Side-chain changes in a minibinder for calmodulin-like protein 3

The target is rodent calmodulin-like protein 3, a member of the EF-hand family of calcium-binding proteins. Its sequence is: MADQLTEEQIAEFKEAFSLFDKDGDGSITTQELGTVMRSLGQNPTEAELQGMVNEIDKDGNGTVDFPEFLTMMSRKMKDTDSEEEIREAFRVFDKDGNGFVSAAELRHVMTKLGEKLSDEEVDEMIQAADTDGDGQVNYEEFVHMLVSK

The starting design is a helical minibinder of 74 residues: PPLSPRERRLRRYTRRVREFVRQARRVLRRSRDEEGIAAAIMYLLRAEKIIAKSDPEEQRVLQRATREVLREPQ

Modelled complex:
């Protein structure tokens, strides 16, 4: 019950799958799997893609049909920690890998967005995220503030 | 009874938080280069700013809304 995919989600998956099912035979190649997933907003690693292919392509024929794809997507979405996706986004700017991003670095990346942010808006966002005022943003605590466990 | 000013503000903030989190997910879905990641972080910072300035009871509502969005199918 709680794990049901919505009709809208199933339709989105089918539409994305169908773009690569050029023969209309109900299957795509395993080479296309990564591209289909990225079109749906996923970002699997090569190792993840290989693991999924090995688990689902039981015939070893290099293709995936839609029922197999849907099962894989349903499983991946339940196994995906959306909080971890947020952590991974911050981790791109955590040069030391220590769980912190400097307020200065966040300001720098925010200014890359250019015309869409005023300096005042950037200051307010950084100040809110730097709760200790020490010039560092603990993005684990940031994620906790967003979702509270 | 009609909504109080506090209840009206909380409904507005809940809607805004949901939209910011959805936008962040949409951006990350399309792009993992630095510009896309920066845009996603901007949306998440905007959501966090709203939550952080709310009182604890309102924070729980907004955090629940965030969790609901993060669990939506993509």
């Amino acid at each position: 019950m709680a794990d049901q995919l919505t009709e809208e989600q199933i339709a989105e998956f089918k539409e994305a799958f169908s773009l690569f099912d050029k023969d209309g035979d109900g299957s795509i190649t395993t080479q296309e799997l990564g591209t289909v997933m990225r079109s749906l907003g996923q970002n699997p690693t090569e190792a993840e893609l290989q693991g999924m292919v090995n688990e689902i392509d039981k015939d070893g024929n290099g293709t995936v049909d839609f029922p197999e794809f849907l099962t894989m997507m349903s499983r991946k979405m339940k196994d995906t920690d959306s909080e971890e996706e947020i952590r991974e986004a911050f981790r791109v700017f955590d040069k030391d890998g220590n769980g912190f991003v400097s307020a200065a670095e966040l300001r720098h990346v925010m200014t890359k967005l250019g015309e869409k942010l005023s300096d005042e808006e950037v200051d307010e966002m950084i100040q809110a995220a730097d709760t200790d005022g020490d010039g560092q943003v603990n993005y684990e605590e940031f994620v906790h503030m967003l979702v509270s466990k | 009874p009609p909504l109080s000013p506090r209840e009206r503000r909380l409904r507005r903030y809940t809607r805004r938080v949901r939209e910011f989190v959805r936008q962040a997910r949409r951006v990350l879905r399309r792009s993992r280069d630095e510009e896309g990641i920066a845009a996603a972080i901007m949306y998440l910072l905007r959501a966090e700013k709203i939550i952080a300035k709310s009182d604890p009871e309102e924070q729980r509502v907004l955090q629940r809304a965030t969790r609901e969005v993060l669990r939506e199918p993509q």

The site lies in the target's C-terminal half. Its helices present nonpolar residues such as I86, A89, F90, F93, M110, M125, F142 and L146, along with the acidic E85, E88, E121 and E124.

All structures and binding effects described here are computed, not measured. Each variant is compared with the baseline, the best design up to that point, and every change is made in the binder.

Q: What happens with L44W in helix 2 and Q74Y at the end of the chain?

A: Computed binding drops sharply, and the starting design remains the baseline. Binder L44 rests against target I86 and F142, while Q74 has no lasting partner. The variant cannot be placed reliably on the target. Tryptophan may be too large for the leucine's space, but the two changes are not tested separately.

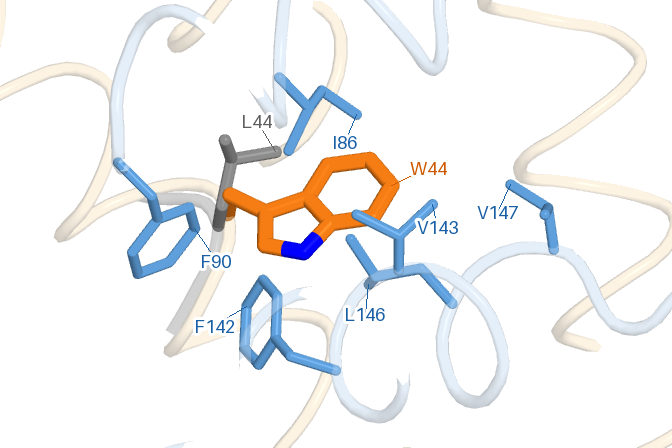
L44W is overlaid on the earlier pose near target I86, F90 and F142, with the old side chain gray, the new one orange and target residues blue. Dashes in these pictures mark polar contacts in a single prediction; the text goes by what most predictions agree on, which may be fewer bonds.

Q: How does A39Q, also in helix 2, fare?

A: It is about level by the score and is not kept. The alanine only grazes target L113, and glutamine merely brushes L113 and E115. This position appears to sit at the rim, where a longer polar side chain has room but little to do.

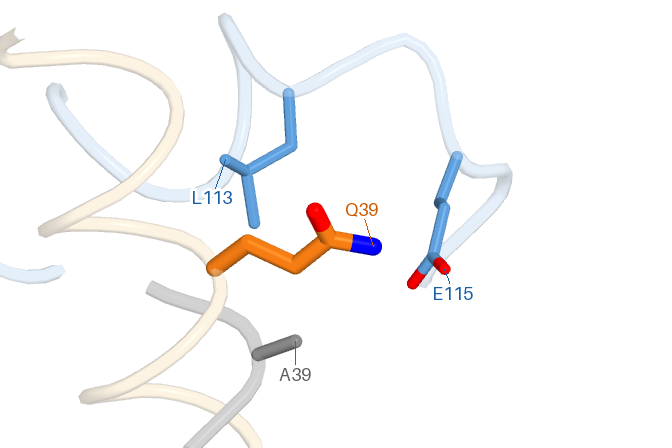
A39Q is shown beside target L113 and E115.

Q: What about R32Y, in the loop before helix 2?

A: This variant is inferior by the score, so arginine stays. Binder R32 forms a salt bridge with target E88, whereas the tyrosine variant has no dependable modelled position. A neutral ring may suit this acidic edge less well than a flexible, positive side chain.

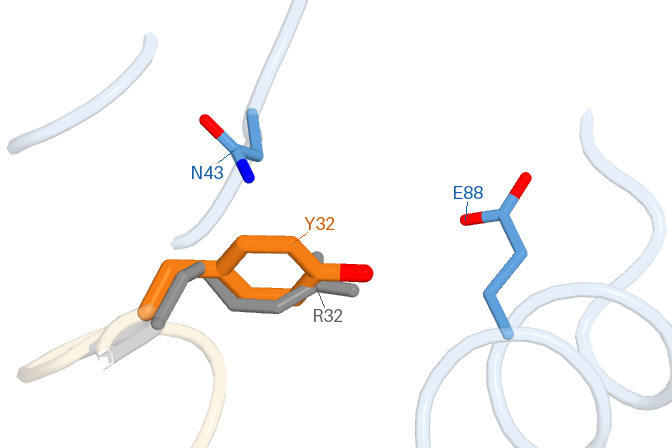
R32Y is overlaid on the earlier pose with target N43 and E88.

Q: Suppose I41H in helix 2 is paired with the terminal change Q74N?

A: Computed binding goes down a long way, and both are set aside. Binder I41 sits among target A89, F90, F93 and M110, while Q74 makes no regular contact. The variant's placement is uncertain. Burying polar histidine in that oily pocket is a likely cost, though the pairing prevents firm blame.

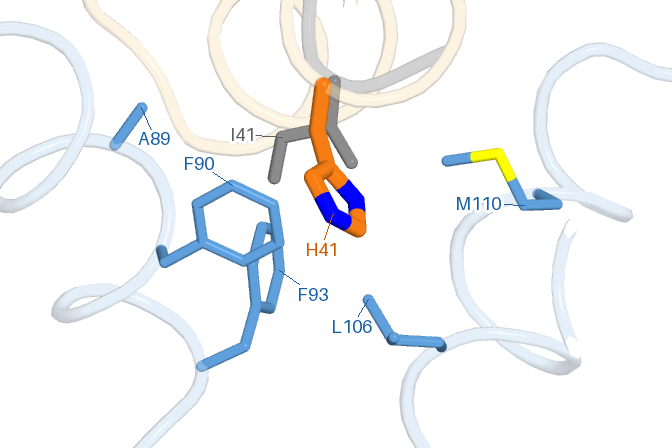
I41H is overlaid on the earlier pose among target A89, F90, F93, L106 and M110.

Q: What does I37A do, early in helix 2?

A: Computed binding goes up, and this variant becomes the baseline. Alanine meets the same target residues as isoleucine did: A89, V92 and F93. Elsewhere, binder L28 gains target A89, binder E34 gains target V92, and binder I41 reaches target L106. In exchange, binder I51 loses target M145, and binder T66 loses its hydrogen bond to the target L146 backbone. The smaller side chain may let this end of the helix settle closer.

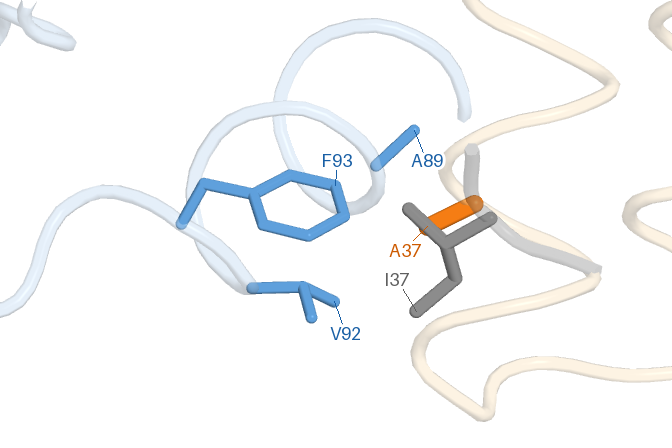
I37A is shown against target A89, V92 and F93.

Q: How do Q63I and T66N work together in helix 3?

A: The pair is inferior by the score and is dropped. Binder Q63 hydrogen-bonds to the backbone of target M145 and lies against L146, V147 and S148. Isoleucine cannot make that bond and only skims the region. At binder position 66, asparagine trades packing against target L146 for a hydrogen bond to its backbone. The lost glutamine contacts plausibly outweigh that bond, but neither change is isolated.

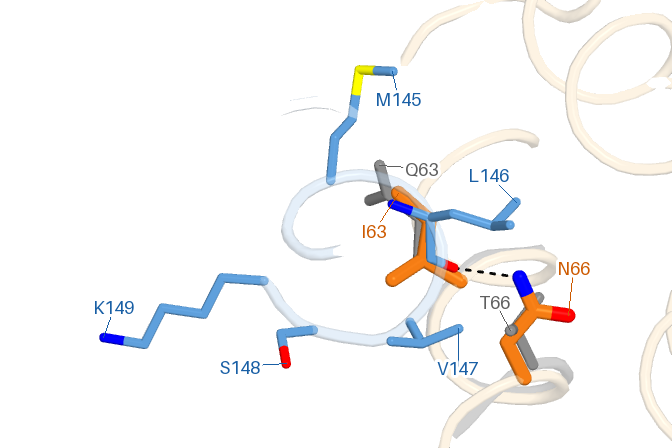
Q63I and T66N are shown along target M145 through K149.

Q: What follows from the loop change R32K?

A: Computed binding is essentially unchanged, and the baseline keeps arginine. Here binder R32 makes salt bridges with target E85 and E88, while lysine has only faint contact with target E88 and V92. The particular bridges therefore seem dispensable. Taken with the tyrosine result, this suggests that positive charge or flexibility may be enough.

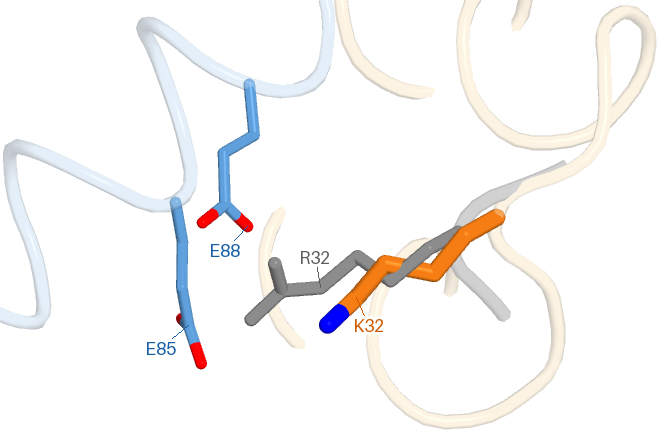
R32K is shown near target E85 and E88.

Q: And M42K, in the middle of helix 2?

A: Computed binding goes down, so methionine remains. Binder M42 lies against target M110 and L113, and lysine retains only M110. That target methionine also loses binder I41 and gains binder L45. Lysine's carbon chain can partly imitate methionine, but its charged tip probably suits this nonpolar patch poorly.

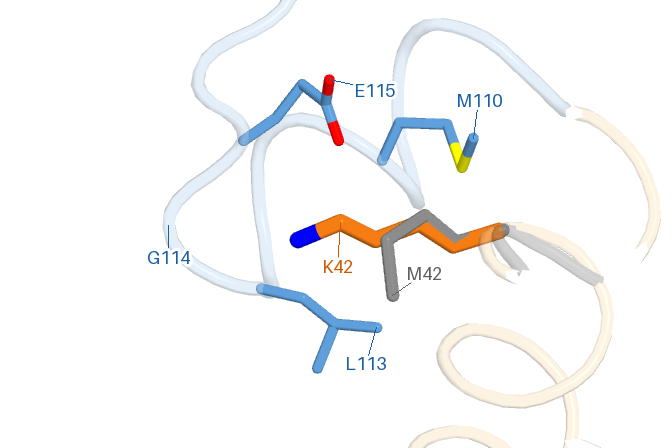
M42K is shown near target M110, L113 and E115, with the old binder overlaid on the new pose.

Q: What comes of R46Y in helix 2 with L70P in helix 3?

A: The result is far inferior by the score, and neither is kept. Binder R46 pairs with target E121 and leans on M125, while binder L70 meets target S82 and I86. No trustworthy arrangement emerges for the variant. Tyrosine removes a charge and proline tends to disrupt helices, so either could be responsible.

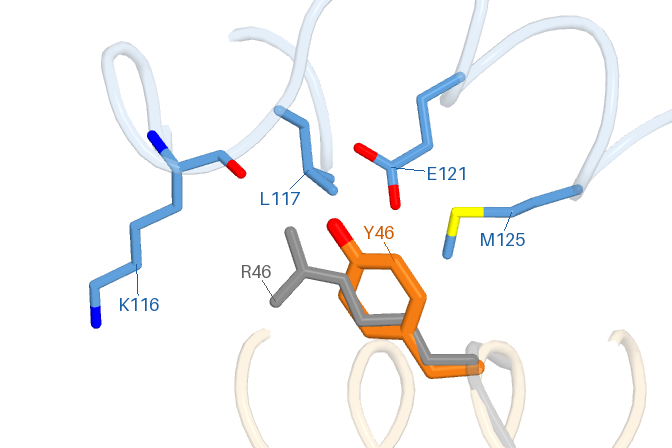
R46Y is overlaid on the earlier pose beside target K116, L117, E121 and M125.

Q: What about the helix 2 neighbours E48W and K49A?

A: Together they are superior by the score, and both join I37A in the baseline. Binder E48 lies against target F142 and M145. Tryptophan keeps these, adds target A128 and L146, and hydrogen-bonds to the A128 backbone. Binder K49 had a salt bridge with target E124, whereas alanine just brushes target M125. Removing an acid from a nonpolar surface may help, although the credit belongs to the pair.

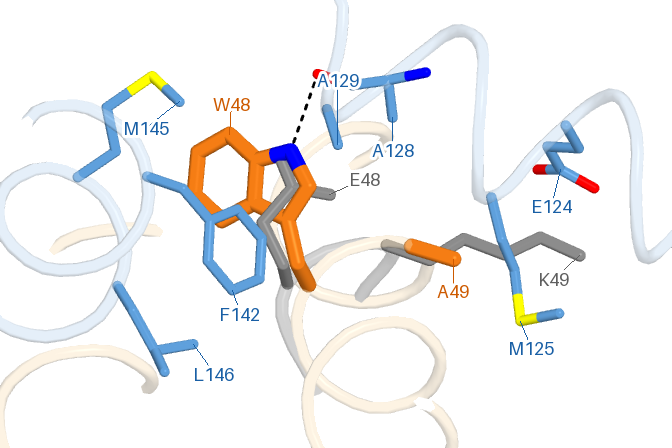
E48W and K49A are shown with target E124, M125, A128, F142, M145 and L146.

Q: How does the design respond to R32F in the loop and A38Y in helix 2?

A: Computed binding falls steeply, leaving the baseline as it is. Binder R32 has a salt bridge with target E85, and binder A38 tucks against target F93, V109 and L113. The variant's binding geometry is unresolved. Lost charge at 32 and crowding at 38 are both reasonable suspects.

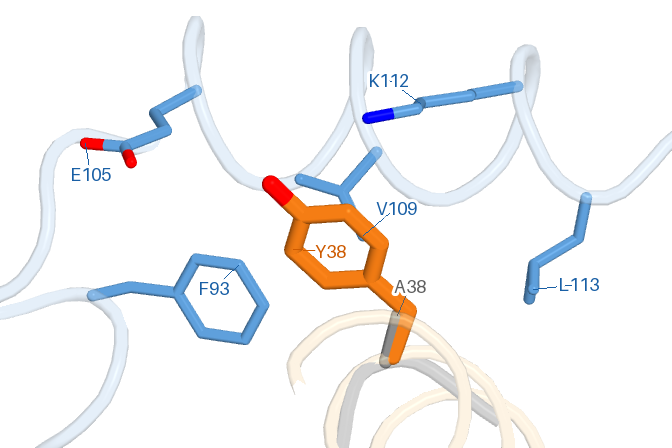
A38Y is overlaid on the earlier pose near target F93, V109, K112 and L113.

Q: What does I41L do on its own in helix 2?

A: It is far inferior by the score, and isoleucine stays. Leucine still meets target A89, F90 and F93 but no longer reaches L106, and target L117 shifts from binder M42 to binder R46. These modest differences do not explain so large a fall. The pocket may be sensitive to where the side chain branches.

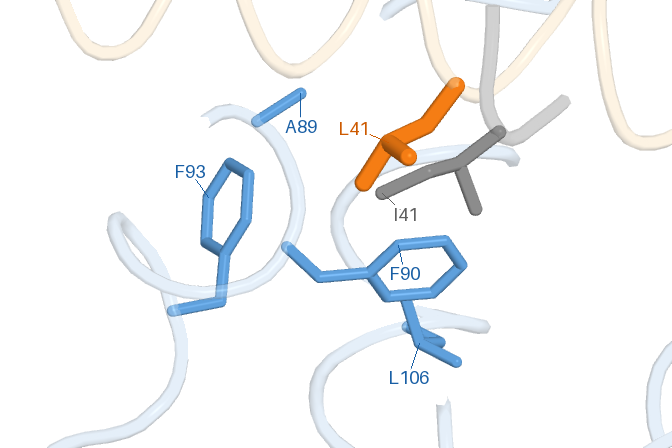
I41L is shown among target A89, F90, F93 and L106.

Q: And I41W at the same position?

A: Computed binding goes down heavily, and the change is discarded. Tryptophan keeps target F90, F93 and L106, gives up A89, and extends to V137 and F142. Reaching further does not ensure a better fit, and the large ring may strain the packing around it.

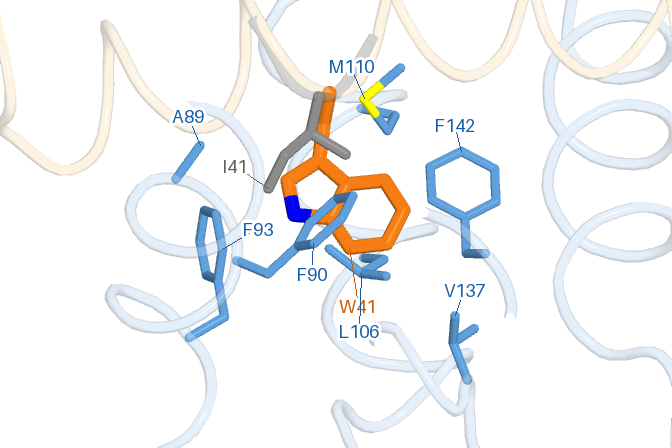
I41W is shown with target A89, F90, F93, L106, V137 and F142.

Q: Suppose helix 2 takes both A38L and I51V?

A: By the score this variant is much inferior, so the baseline stands. Binder A38 fits against target F93, V109 and L113, while binder I51 has only marginal contact with target L146. The new complex cannot be modelled with confidence. Crowding at 38 would fit the A38Y result too, but each enlargement comes with a second change.

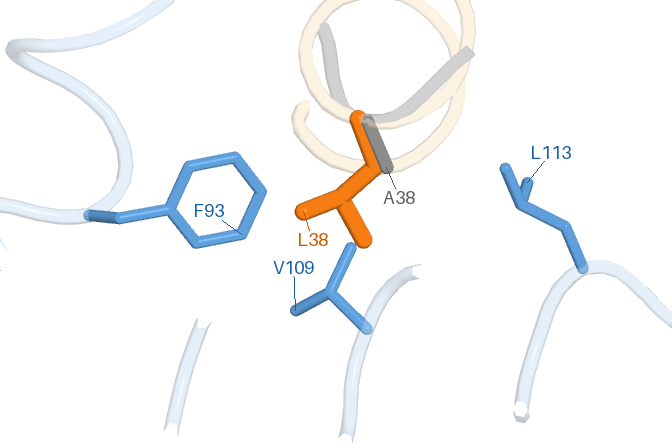
A38L is overlaid on the earlier pose against target F93, V109 and L113.

Q: What happens with W48G in helix 2?

A: Computed binding goes up substantially, and glycine enters the baseline alongside A37 and A49. The tryptophan's hydrogen bond disappears, and only light contact remains with target A128, F142, M145 and L146. However, binder I51 now rests on target M145 and L146, and binder A52 on target A128. Binder M42 loses target L117, and binder L44 loses target F142.

Glycine usually destabilizes a helix, but here the absence of a side chain may let its neighbours approach the target. If so, the earlier gain with E48W and K49A may owe more to removing the old side chains than to adding the ring.

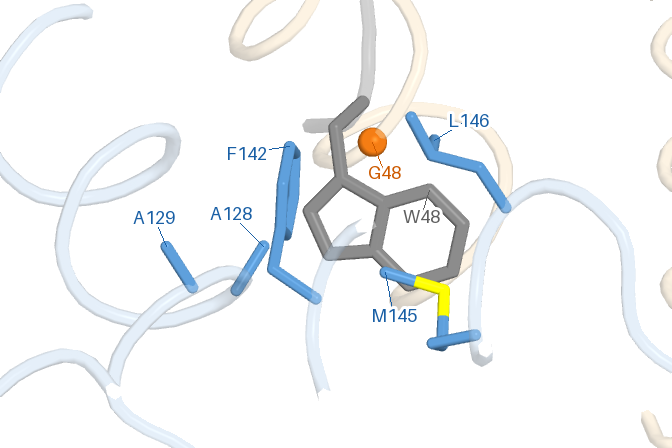
W48G is shown beside target A128, A129, F142, M145 and L146.

Q: How do E34M and A38G fare near the start of helix 2?

A: The score rates them about even with the baseline, and they are not adopted. Methionine covers target V92 and F93 just as glutamate does. Binder A38 sits against target F93 and L113, which glycine touches only lightly. Unless the changes offset each other, position 38 tolerates shrinking and position 34 does not need its charge.

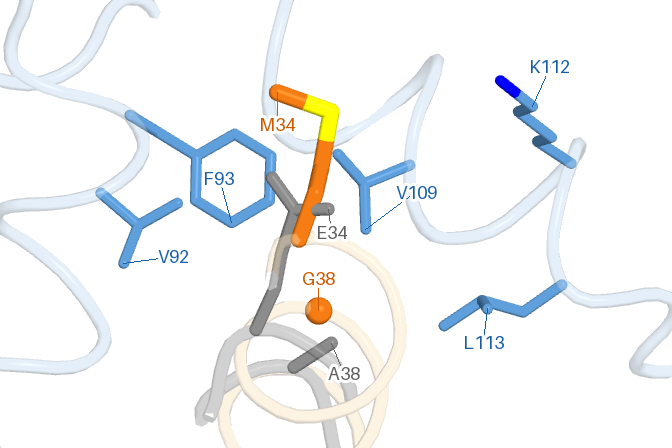
E34M and A38G are shown with target V92, F93, V109, K112 and L113.

Q: What results from I41F in helix 2 with R67W in helix 3?

A: Computed binding goes down markedly, and neither is carried forward. Phenylalanine retains target A89, F90 and F93 and adds L106. Binder R67 hydrogen-bonds to the backbone of target V147 and S148, whereas tryptophan loses those bonds and only grazes V147. Both a poorer fit at 41 and the loss of polar contacts could contribute.

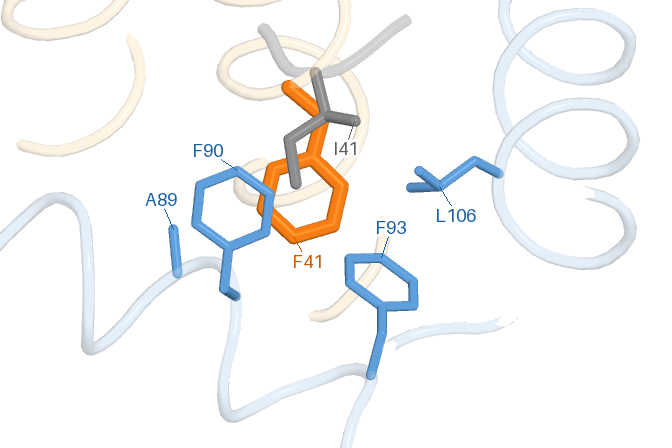
I41F is shown among target A89, F90, F93 and L106.

The best design overall differs from the start by I37A, E48G and K49A. It is far superior to the start by the score, and its interface is predicted with confidence. Its sequence is: PPLSPRERRLRRYTRRVREFVRQARRVLRRSRDEEGAAAAIMYLLRAGAIIAKSDPEEQRVLQRATREVLREPQ

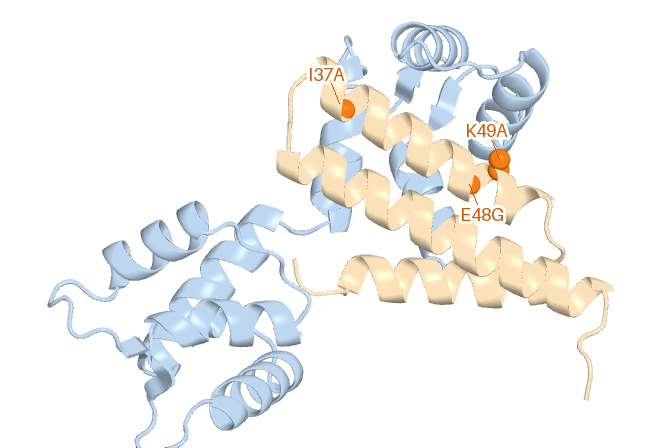
The whole final complex shows the target in pale blue and the binder in pale orange, with side chains that differ from the start as orange spheres.

For this target, the predictions favor a nonpolar face on binder helix 2. Binder I41 sits against target A89, F90 and F93, and no replacement tried matches it, even leucine. Around it, binder M42 covers target M110 and L113, binder L44 meets target I86 and L146, and binder L45 meets target M110, M125 and F142. Small residues complete this face: alanine at 37, alanine or perhaps glycine at 38, and glycine at 48, with binder I51 and A52 reaching the surface. Alanine at 49 is retained but never tested alone.

At the edges, the predictions favor arginine or lysine at binder position 32, near target E85 and E88. They also appear to favor hydrogen-bond donors such as binder Q63 and R67, which reach the backbone of the target's C-terminal end. They argue against lysine at binder position 42, a ring at 32 and reshaping 41. Less certainly, because the evidence comes from paired changes, they also argue against bulk at 38 or 44, tyrosine at 46 and proline within helix 3.